# Design review: a minibinder for a Silvanigrellales 2Fe-2S ferredoxin-type protein

A valine set between two glycines in a cysteine-rich loop is the most distinctive residue of this site. Around it lie further loops and a helix bearing aromatic and basic side chains. The target is a 2Fe-2S ferredoxin-type domain-containing protein from Silvanigrellales, possibly just one domain of it, and the binder is a helical miniprotein of 75 residues.

Target sequence: MEKIPSAEILSKSVKITVLNKLGKTIDEFDMRAGTNLWVFLRKRGLPIGAACSGVGVCGACHVKVISSDMNSISEKNDFEKETLIKNQKSEKERLACLCRVFSDIKIQADYW

Starting binder: SSPDDEEKKKIIKKIMKIVKKYSKNPEIRKYGKAVRKLLKDNDISKIPLEVIQNWLDIAELLADMVDKEEAEASS

The two are predicted to dock like this:
Amino acid sequence: MEKIPSAEILSKSVKITVLNKLGKTIDEFDMRAGTNLWVFLRKRGLPIGAACSGVGVCGACHVKVISSDMNSISEKNDFEKETLIKNQKSEKERLACLCRVFSDIKIQADYW
Amino acid sequence: SSPDDEEKKKIIKKIMKIVKKYSKNPEIRKYGKAVRKLLKDNDISKIPLEVIQNWLDIAELLADMVDKEEAEASS
């Protein structure tokens, strides 16, 4: 088993691929590695939910992560899990406002 | 309070400094209000340190975007 930990983020960019519910790429952009996904989605003008302004309690920023390698996205903690449950979102989804991205990912939402 | 709770308080102070400095921006004002409301409604000990660190990241990114907009408007 080969495990080479990617323990270091050094001012790198990561690529975010944005898919609609049909699986079609509708945007693709770079963001600063290790930083907040939601802010960059809003900067792109995508209609990402913002009811709680990114503090993580409303569930409006829910997205599906279609592809990611191990350690590409910050782990889902109990706070995020609770928010998803309380707002009737799938436990398989992520809240973009609570995600830090460390390597390239593909995300999808039905409301884009 | 625990050592993590003290670190959380330090980070929240940093967030509120940013919110105050950029208070003319409506999105940053709304963000600051949302953070304050959540802290009023919830025990800080139940909010993971990583979540509060993420709030700072958002505040810093929003401030950077305001600074960029001001720089572009000046050119």

All structures and binding effects described here are predicted by a model, not measured in experiments.

At the start, the binder's second helix surrounds target Val55 with Tyr31, Ala34 and Leu38, while its Glu27 pairs with target Arg42. Binder Pro48 and Val51 meet target Phe79. On the binder's third helix, Trp55 hydrogen-bonds to the target's Val55 backbone, and Ile58, Leu61 and Met65 lie against the target helix around Val39.

Each step mutates the baseline, the best binder so far, and mutations carry forward only where stated.

## The target helix and the Val55 loop

Step 1, Lys30→Arg with Leu61→Phe, scores level with the baseline. Leu61 rests on target Asn36, Val39 and Phe40, whereas the larger ring lies across Trp38, Val39, Arg42 and Lys43. Binder Ile58 loses some packing and binder Asn54 a hydrogen bond, which may offset the new contacts. Binder Arg30 finds no lasting partner.

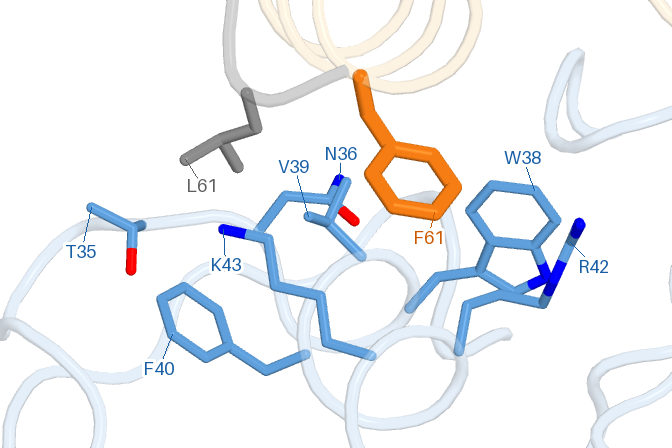
Leu61→Phe beside target Trp38, Val39, Arg42 and Lys43, with the old side chain gray, the new one orange and target residues blue. Throughout, dashed lines are the polar contacts of just the one model drawn; a bond that most other predictions lack is treated as absent in the text.

Step 2 combines Lys30→Asn, Ala34→Phe and Asp64→Lys, and underperforms in silico. Phe34 reaches target Cys52 as well as Val55, but reversing the charge at position 64 removes a salt bridge to target Arg32. Either that loss or extra bulk against the loop could be responsible.

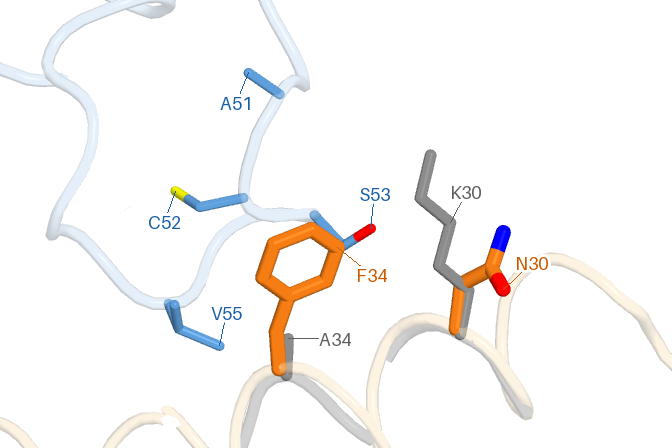
Ala34→Phe and Lys30→Asn beside target Ala51, Cys52, Ser53 and Val55.

In step 3, Gln53→Leu, Leu61→Phe and Glu72→Ala leave predicted binding about unchanged. Phe61 finds the same patch of the target helix, and binder Asn54 again loses its bond to the target's Cys97 backbone. The other mutated positions have little or no contact before or after.

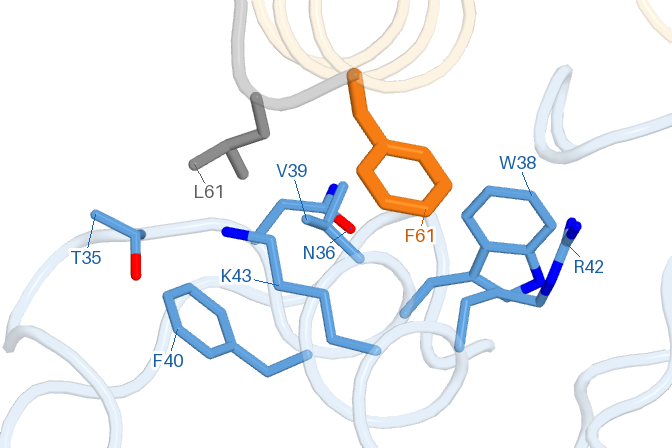
Leu61→Phe with target Asn36, Trp38, Val39 and Phe40.

Step 4 pairs Lys30→Arg with Ala34→Thr and scores below the baseline. Thr34 extends its contact from target Val55 to Cys52 and Ser53, while Arg30 sits close to target Arg42. Repulsion between the arginines is a plausible cost, though it seems specific to this combination, since step 1 shows no such approach.

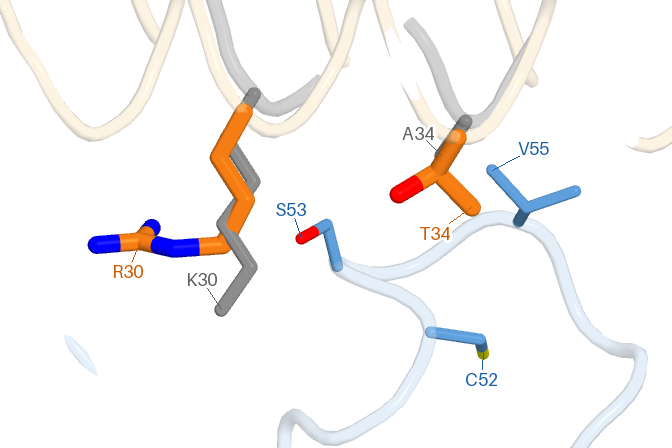
Ala34→Thr and Lys30→Arg near target Cys52, Ser53 and Val55.

With Ala34→Thr and Leu61→Phe, step 5 ties with the baseline in silico. Thr34 touches only target Val55, as alanine does, and Phe61 takes its familiar place. Binder Leu38 gains target Phe79 but loses Val55, and the bond to target Cys97 disappears again, so gains and losses may cancel.

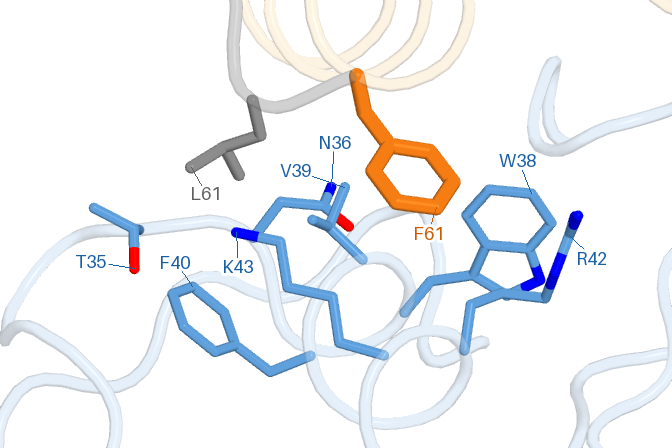
Leu61→Phe among target Trp38, Val39, Arg42 and Lys43.

Step 6 introduces Glu27→Tyr, Val51→Ser and Leu61→Met, and is predicted to impair binding severely. The model cannot place the binder reliably, so only the old contacts offer clues. Giving up both the charge that pairs with target Arg42 and a nonpolar contact with target Phe79 may loosen separate anchors at once.

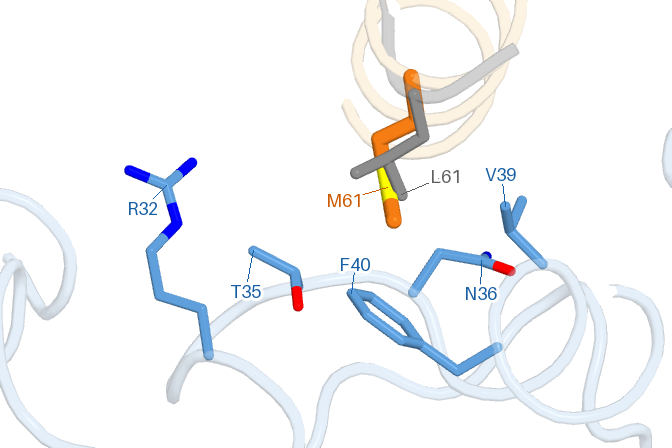
Leu61→Met with target Asn36, Val39 and Phe40.

Step 7, comprising Lys30→Arg, Tyr31→His and Asp64→Glu, outperforms the baseline in silico. Tyr31 leans on target Ser53 and Val55, whereas the smaller histidine hydrogen-bonds to the Ser53 backbone. Glu64 preserves the salt bridge to target Arg32, and Arg30 only grazes target Ser53. The new bond is the likeliest explanation, as a glycine-rich loop leaves backbone accessible, but its effect is not isolated. All three mutations enter the baseline.

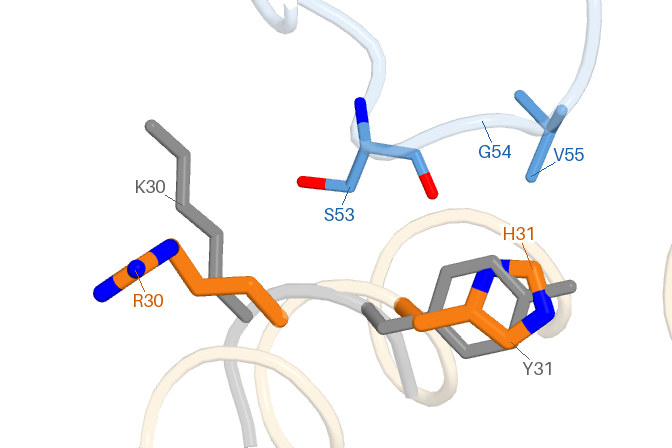
Tyr31→His and Lys30→Arg beside target Ser53, Gly54 and Val55.

## The Phe79 patch and the Arg100 edge

Leu38→Met and Leu61→Met make the step 8 design less likely to bind, by the model. Met38 reaches beyond target Val57 to Val55 and Phe79, Met61 keeps the leucine's partners, and binder Ile47 loses target Phe79. The contacts offer no clear explanation, although ordering flexible methionines may carry a cost.

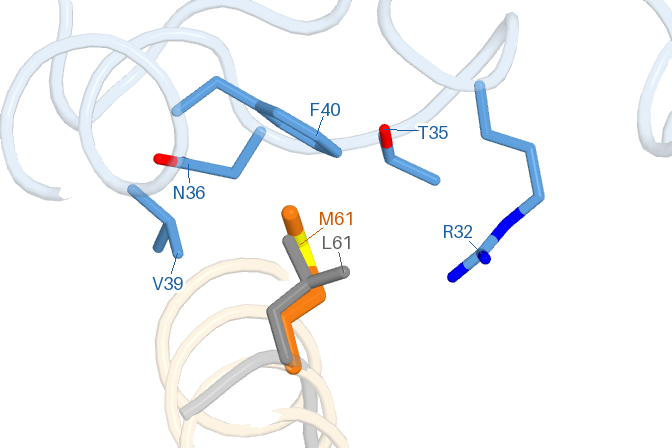
Leu61→Met near target Thr35, Asn36, Val39 and Phe40.

Step 9 brings Lys21→Val, Leu38→Gln and Gln53→Trp, with no real change in predicted binding. Gln38 touches target Val55 as well as Val57. Trp53 reaches target Lys3 and Ile4 and forms a backbone hydrogen bond with target Arg100. Val21 stays off the interface, and binder Ile47 again loses target Phe79, perhaps cancelling the gains.

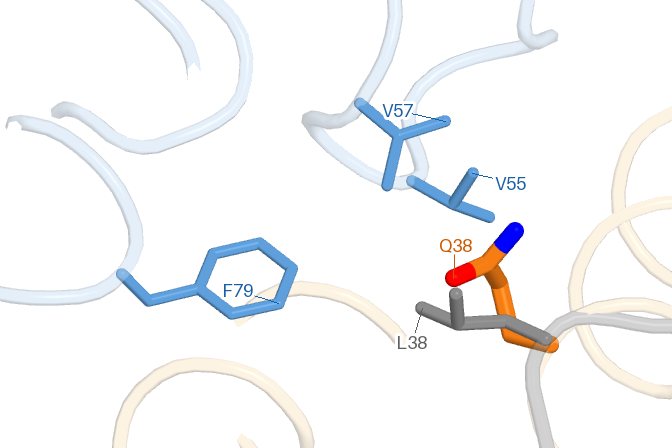
Leu38→Gln with target Val55, Val57 and Phe79.

In step 10, Asn54→Asp, Asp57→Phe and Met65→Glu are predicted to impair binding. Asp54 and Glu65 form salt bridges with target Arg100 and Lys43, respectively. However, position 57 trades its bond to the target's Asn36 backbone for contact with Arg100, and position 65 leaves target Val39. Salt bridges compete with water and may not repay those losses.

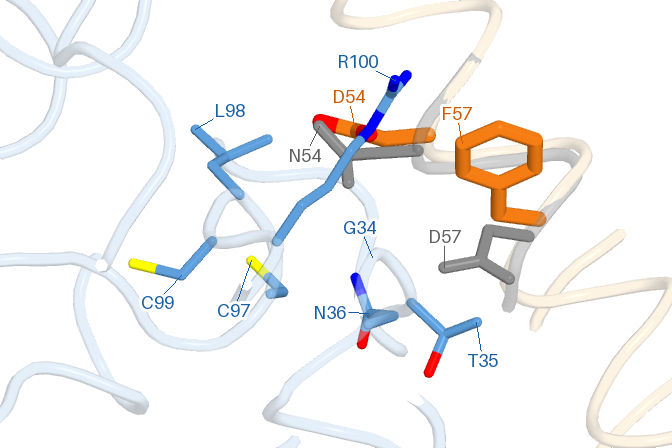
Asn54→Asp and Asp57→Phe near target Asn36, Leu98 and Arg100.

Step 11, with Glu27→Asp, Pro48→Gln and Asp57→Thr, scores about the same as the baseline. The shorter Asp27 still pairs with target Arg42. Gln48 only brushes target Phe79, and Thr57 exchanges the bond to target Asn36 for contact with Thr35, suggesting some latitude at both positions.

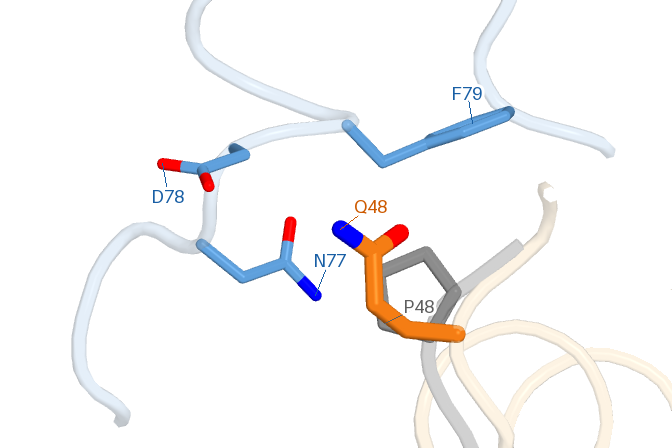
Pro48→Gln beside target Asn77, Asp78 and Phe79.

## The surface around Trp38

Step 12 applies Ile47→Thr, Glu50→Ile and Ile58→Ala, and underperforms in silico. Ile58 fills the space among target Asn36, Trp38, Val39 and Gly54, which alanine scarcely reaches. That gap is a likely cost, although Thr47 also withdraws from target Phe79 and Ile50 picks up target Glu2.

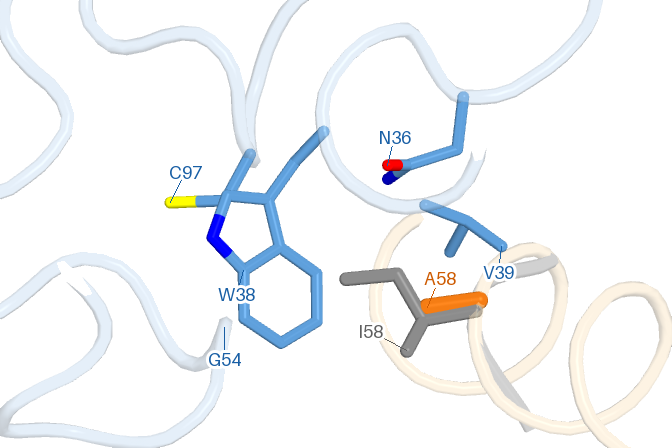
Ile58→Ala among target Asn36, Trp38, Val39 and Gly54.

Glu27→Gln, Gln53→Trp and Asp57→Ile leave the step 13 design about as likely to bind as the baseline, by the model. Gln27 gives up the salt bridge to target Arg42, which therefore looks dispensable here. Ile57 rests against target Thr35 instead of bonding to Asn36, and this time Trp53 settles on no partner.

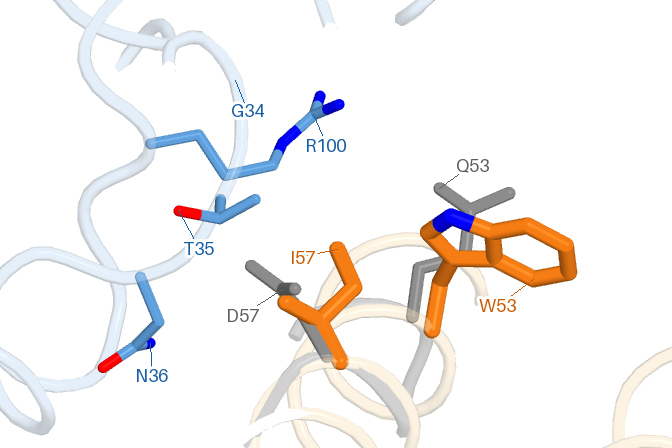
Asp57→Ile and Gln53→Trp near target Thr35, Asn36 and Arg100.

Step 14, Ile58→Val with Leu61→Phe, is neutral in silico. Unlike alanine, valine retains target Trp38 and Gly54, which may be why it is tolerated. Phe61 again spans the target helix, while binder Met65 loses target Val39 and Lys43.

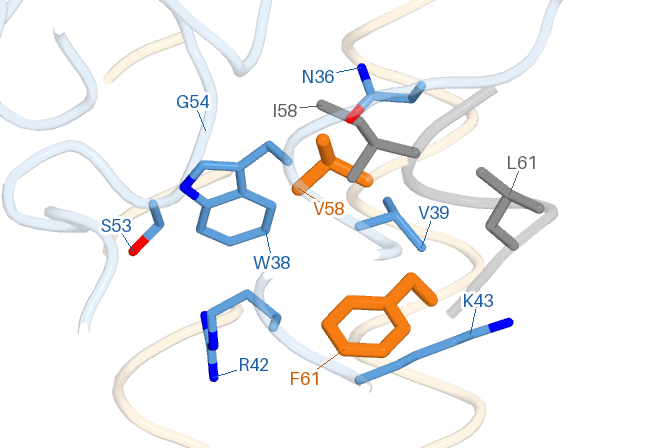
Ile58→Val and Leu61→Phe with target Trp38, Val39, Arg42 and Gly54.

Step 15 repeats Ala34→Thr and Leu61→Phe, and scores above the baseline. Phe61 covers target Trp38, Val39, Arg42 and Lys43 as binder Met65 lets go. Thr34 stays on target Val55, now joined by binder His31 and Val35, and binder Glu27 gains a backbone hydrogen bond with target Ser53. The same pair is neutral in step 5, so its benefit appears to depend on the step 7 mutations. Both are carried forward.

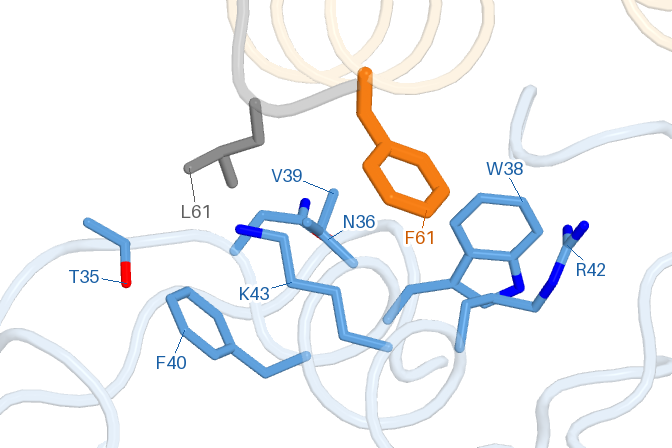
Leu61→Phe beside target Trp38, Val39, Arg42 and Lys43.

In step 16, Val51→Trp, Asp57→Glu and Ile58→Tyr score far below the baseline. No dependable bound arrangement emerges. In the baseline, Val51 fits against target Phe79 and Leu98, and Ile58 against target Asn36, Trp38, Gly54 and Cys97, so large rings probably overfill one or both spaces. Glu57 at least retains the charge that pairs Asp57 with target Arg100.

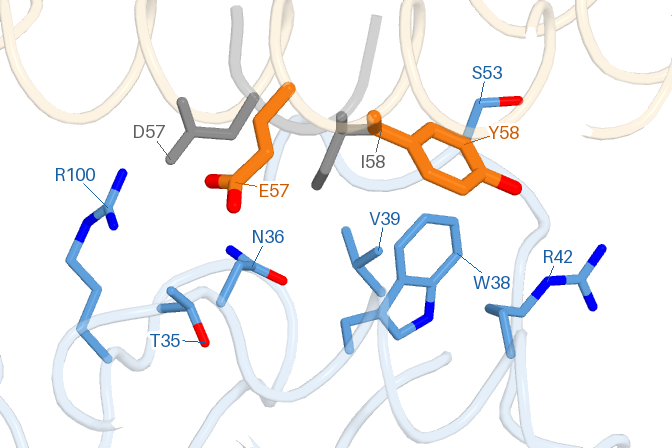
Ile58→Tyr and Asp57→Glu with target Asn36, Trp38 and Arg100.

## Asn36 and the loop from Cys97 to Arg100

Step 17 combines Glu27→Asn, Asn54→Arg and Leu62→Ala, and underperforms heavily in silico. Arg54 loses the asparagine's hydrogen bond to target Asn36 and brings positive charge next to target Arg100, a likely penalty. Asn27 reduces the salt bridge with target Arg42 to a hydrogen bond, Ala62 is out of contact, and binder His31 and Val35 leave target Val55.

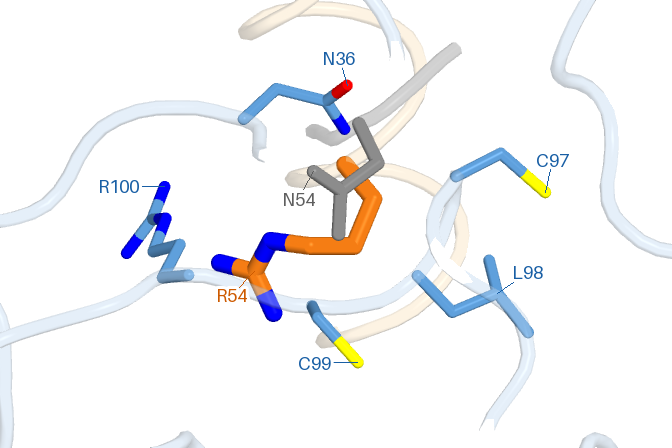
Asn54→Arg near target Asn36, Leu98 and Arg100.

Arg30→Leu, Asn54→Lys and Leu62→Tyr make the step 18 design far less likely to bind, by the model. Lys54 bonds to the target's Leu98 backbone, but it too abandons Asn36 and lies against Arg100. Leu30 loses the arginine's hydrogen bond to target Ser53, while Tyr62 gains target Trp38. Together with step 17, this suggests that a long cation suits position 54 poorly, though neither step tests it alone.

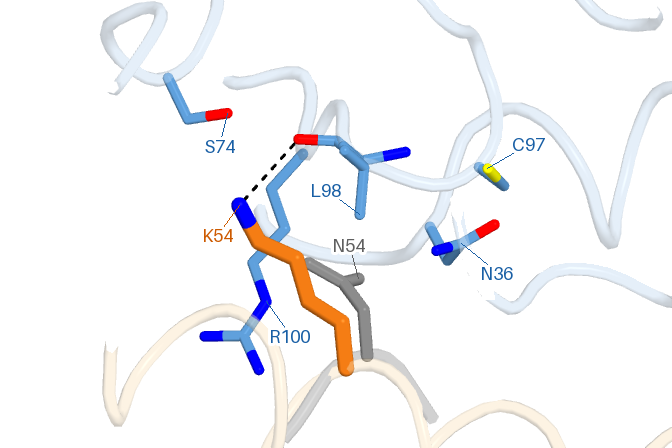
Asn54→Lys beside target Asn36, Cys97, Leu98 and Arg100.

Step 19, with Val35→Gln, Asn54→His and Glu69→Ala, is predicted to improve binding. His54 keeps the hydrogen bond to target Asn36, adds one to the Leu98 backbone, and lies along Leu98, Cys99 and Arg100. A compact, mostly neutral ring that can donate and accept hydrogen bonds plausibly suits this spot. Gln35 stays on target Val55 and position 69 remains off the interface, so histidine is the probable, unproven source of the gain. All three are kept.

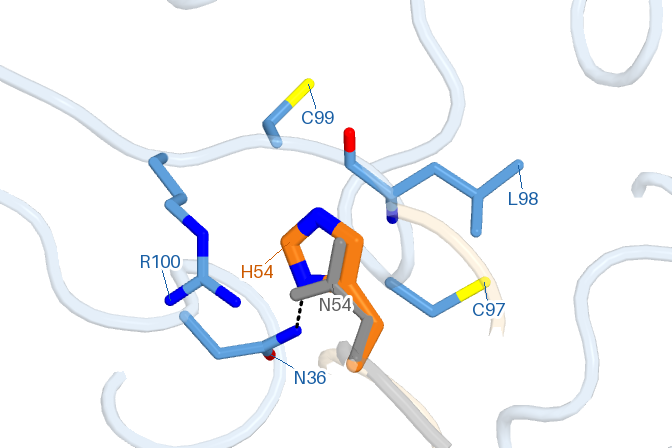
Asn54→His with target Asn36, Leu98, Cys99 and Arg100.

## The whole interface

The step 19 design is the best overall, scoring far above the start with a confidently predicted interface. It carries Lys30→Arg, Tyr31→His, Ala34→Thr, Val35→Gln, Asn54→His, Leu61→Phe, Asp64→Glu and Glu69→Ala.

Final binder: SSPDDEEKKKIIKKIMKIVKKYSKNPEIRRHGKTQRKLLKDNDISKIPLEVIQHWLDIAEFLAEMVDKAEAEASS

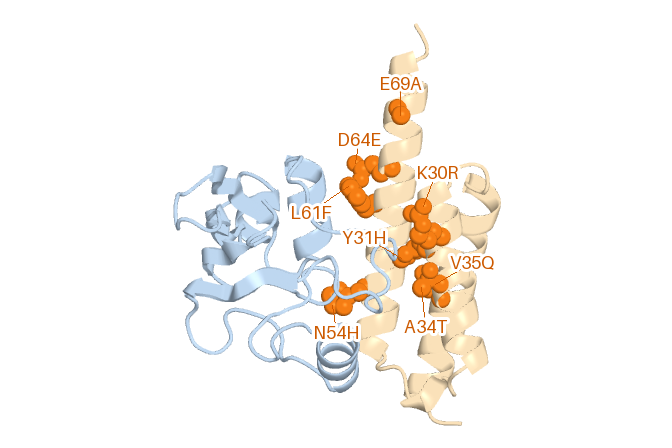
The final complex, with the target pale blue, the binder pale orange and side chains that differ from the start as orange spheres.

The predictions favor a binder that encloses target Val55 while hydrogen-bonding to its loop. Binder His31, Thr34, Gln35 and Trp55 form the enclosure, and Arg30, His31 and Trp55 supply hydrogen bonds. Against the target helix, they favor a branched aliphatic residue at binder position 58 and phenylalanine at 61, the latter scoring higher only together with Thr34 and the step 7 mutations. Target Phe79 is served by modest nonpolar side chains at binder positions 38, 48 and 51.

Between target Asn36 and Arg100, the preferred design has histidine at binder position 54. Binder acids at 27, 50 and 57 complement target Arg42 and Arg100, although 27 and 57 tolerate neutral replacements. On the evidence of combined mutations, the predictions argue against arginine or lysine at 54, large rings at 51 and 58, and stripping those two positions down to serine and alanine, respectively.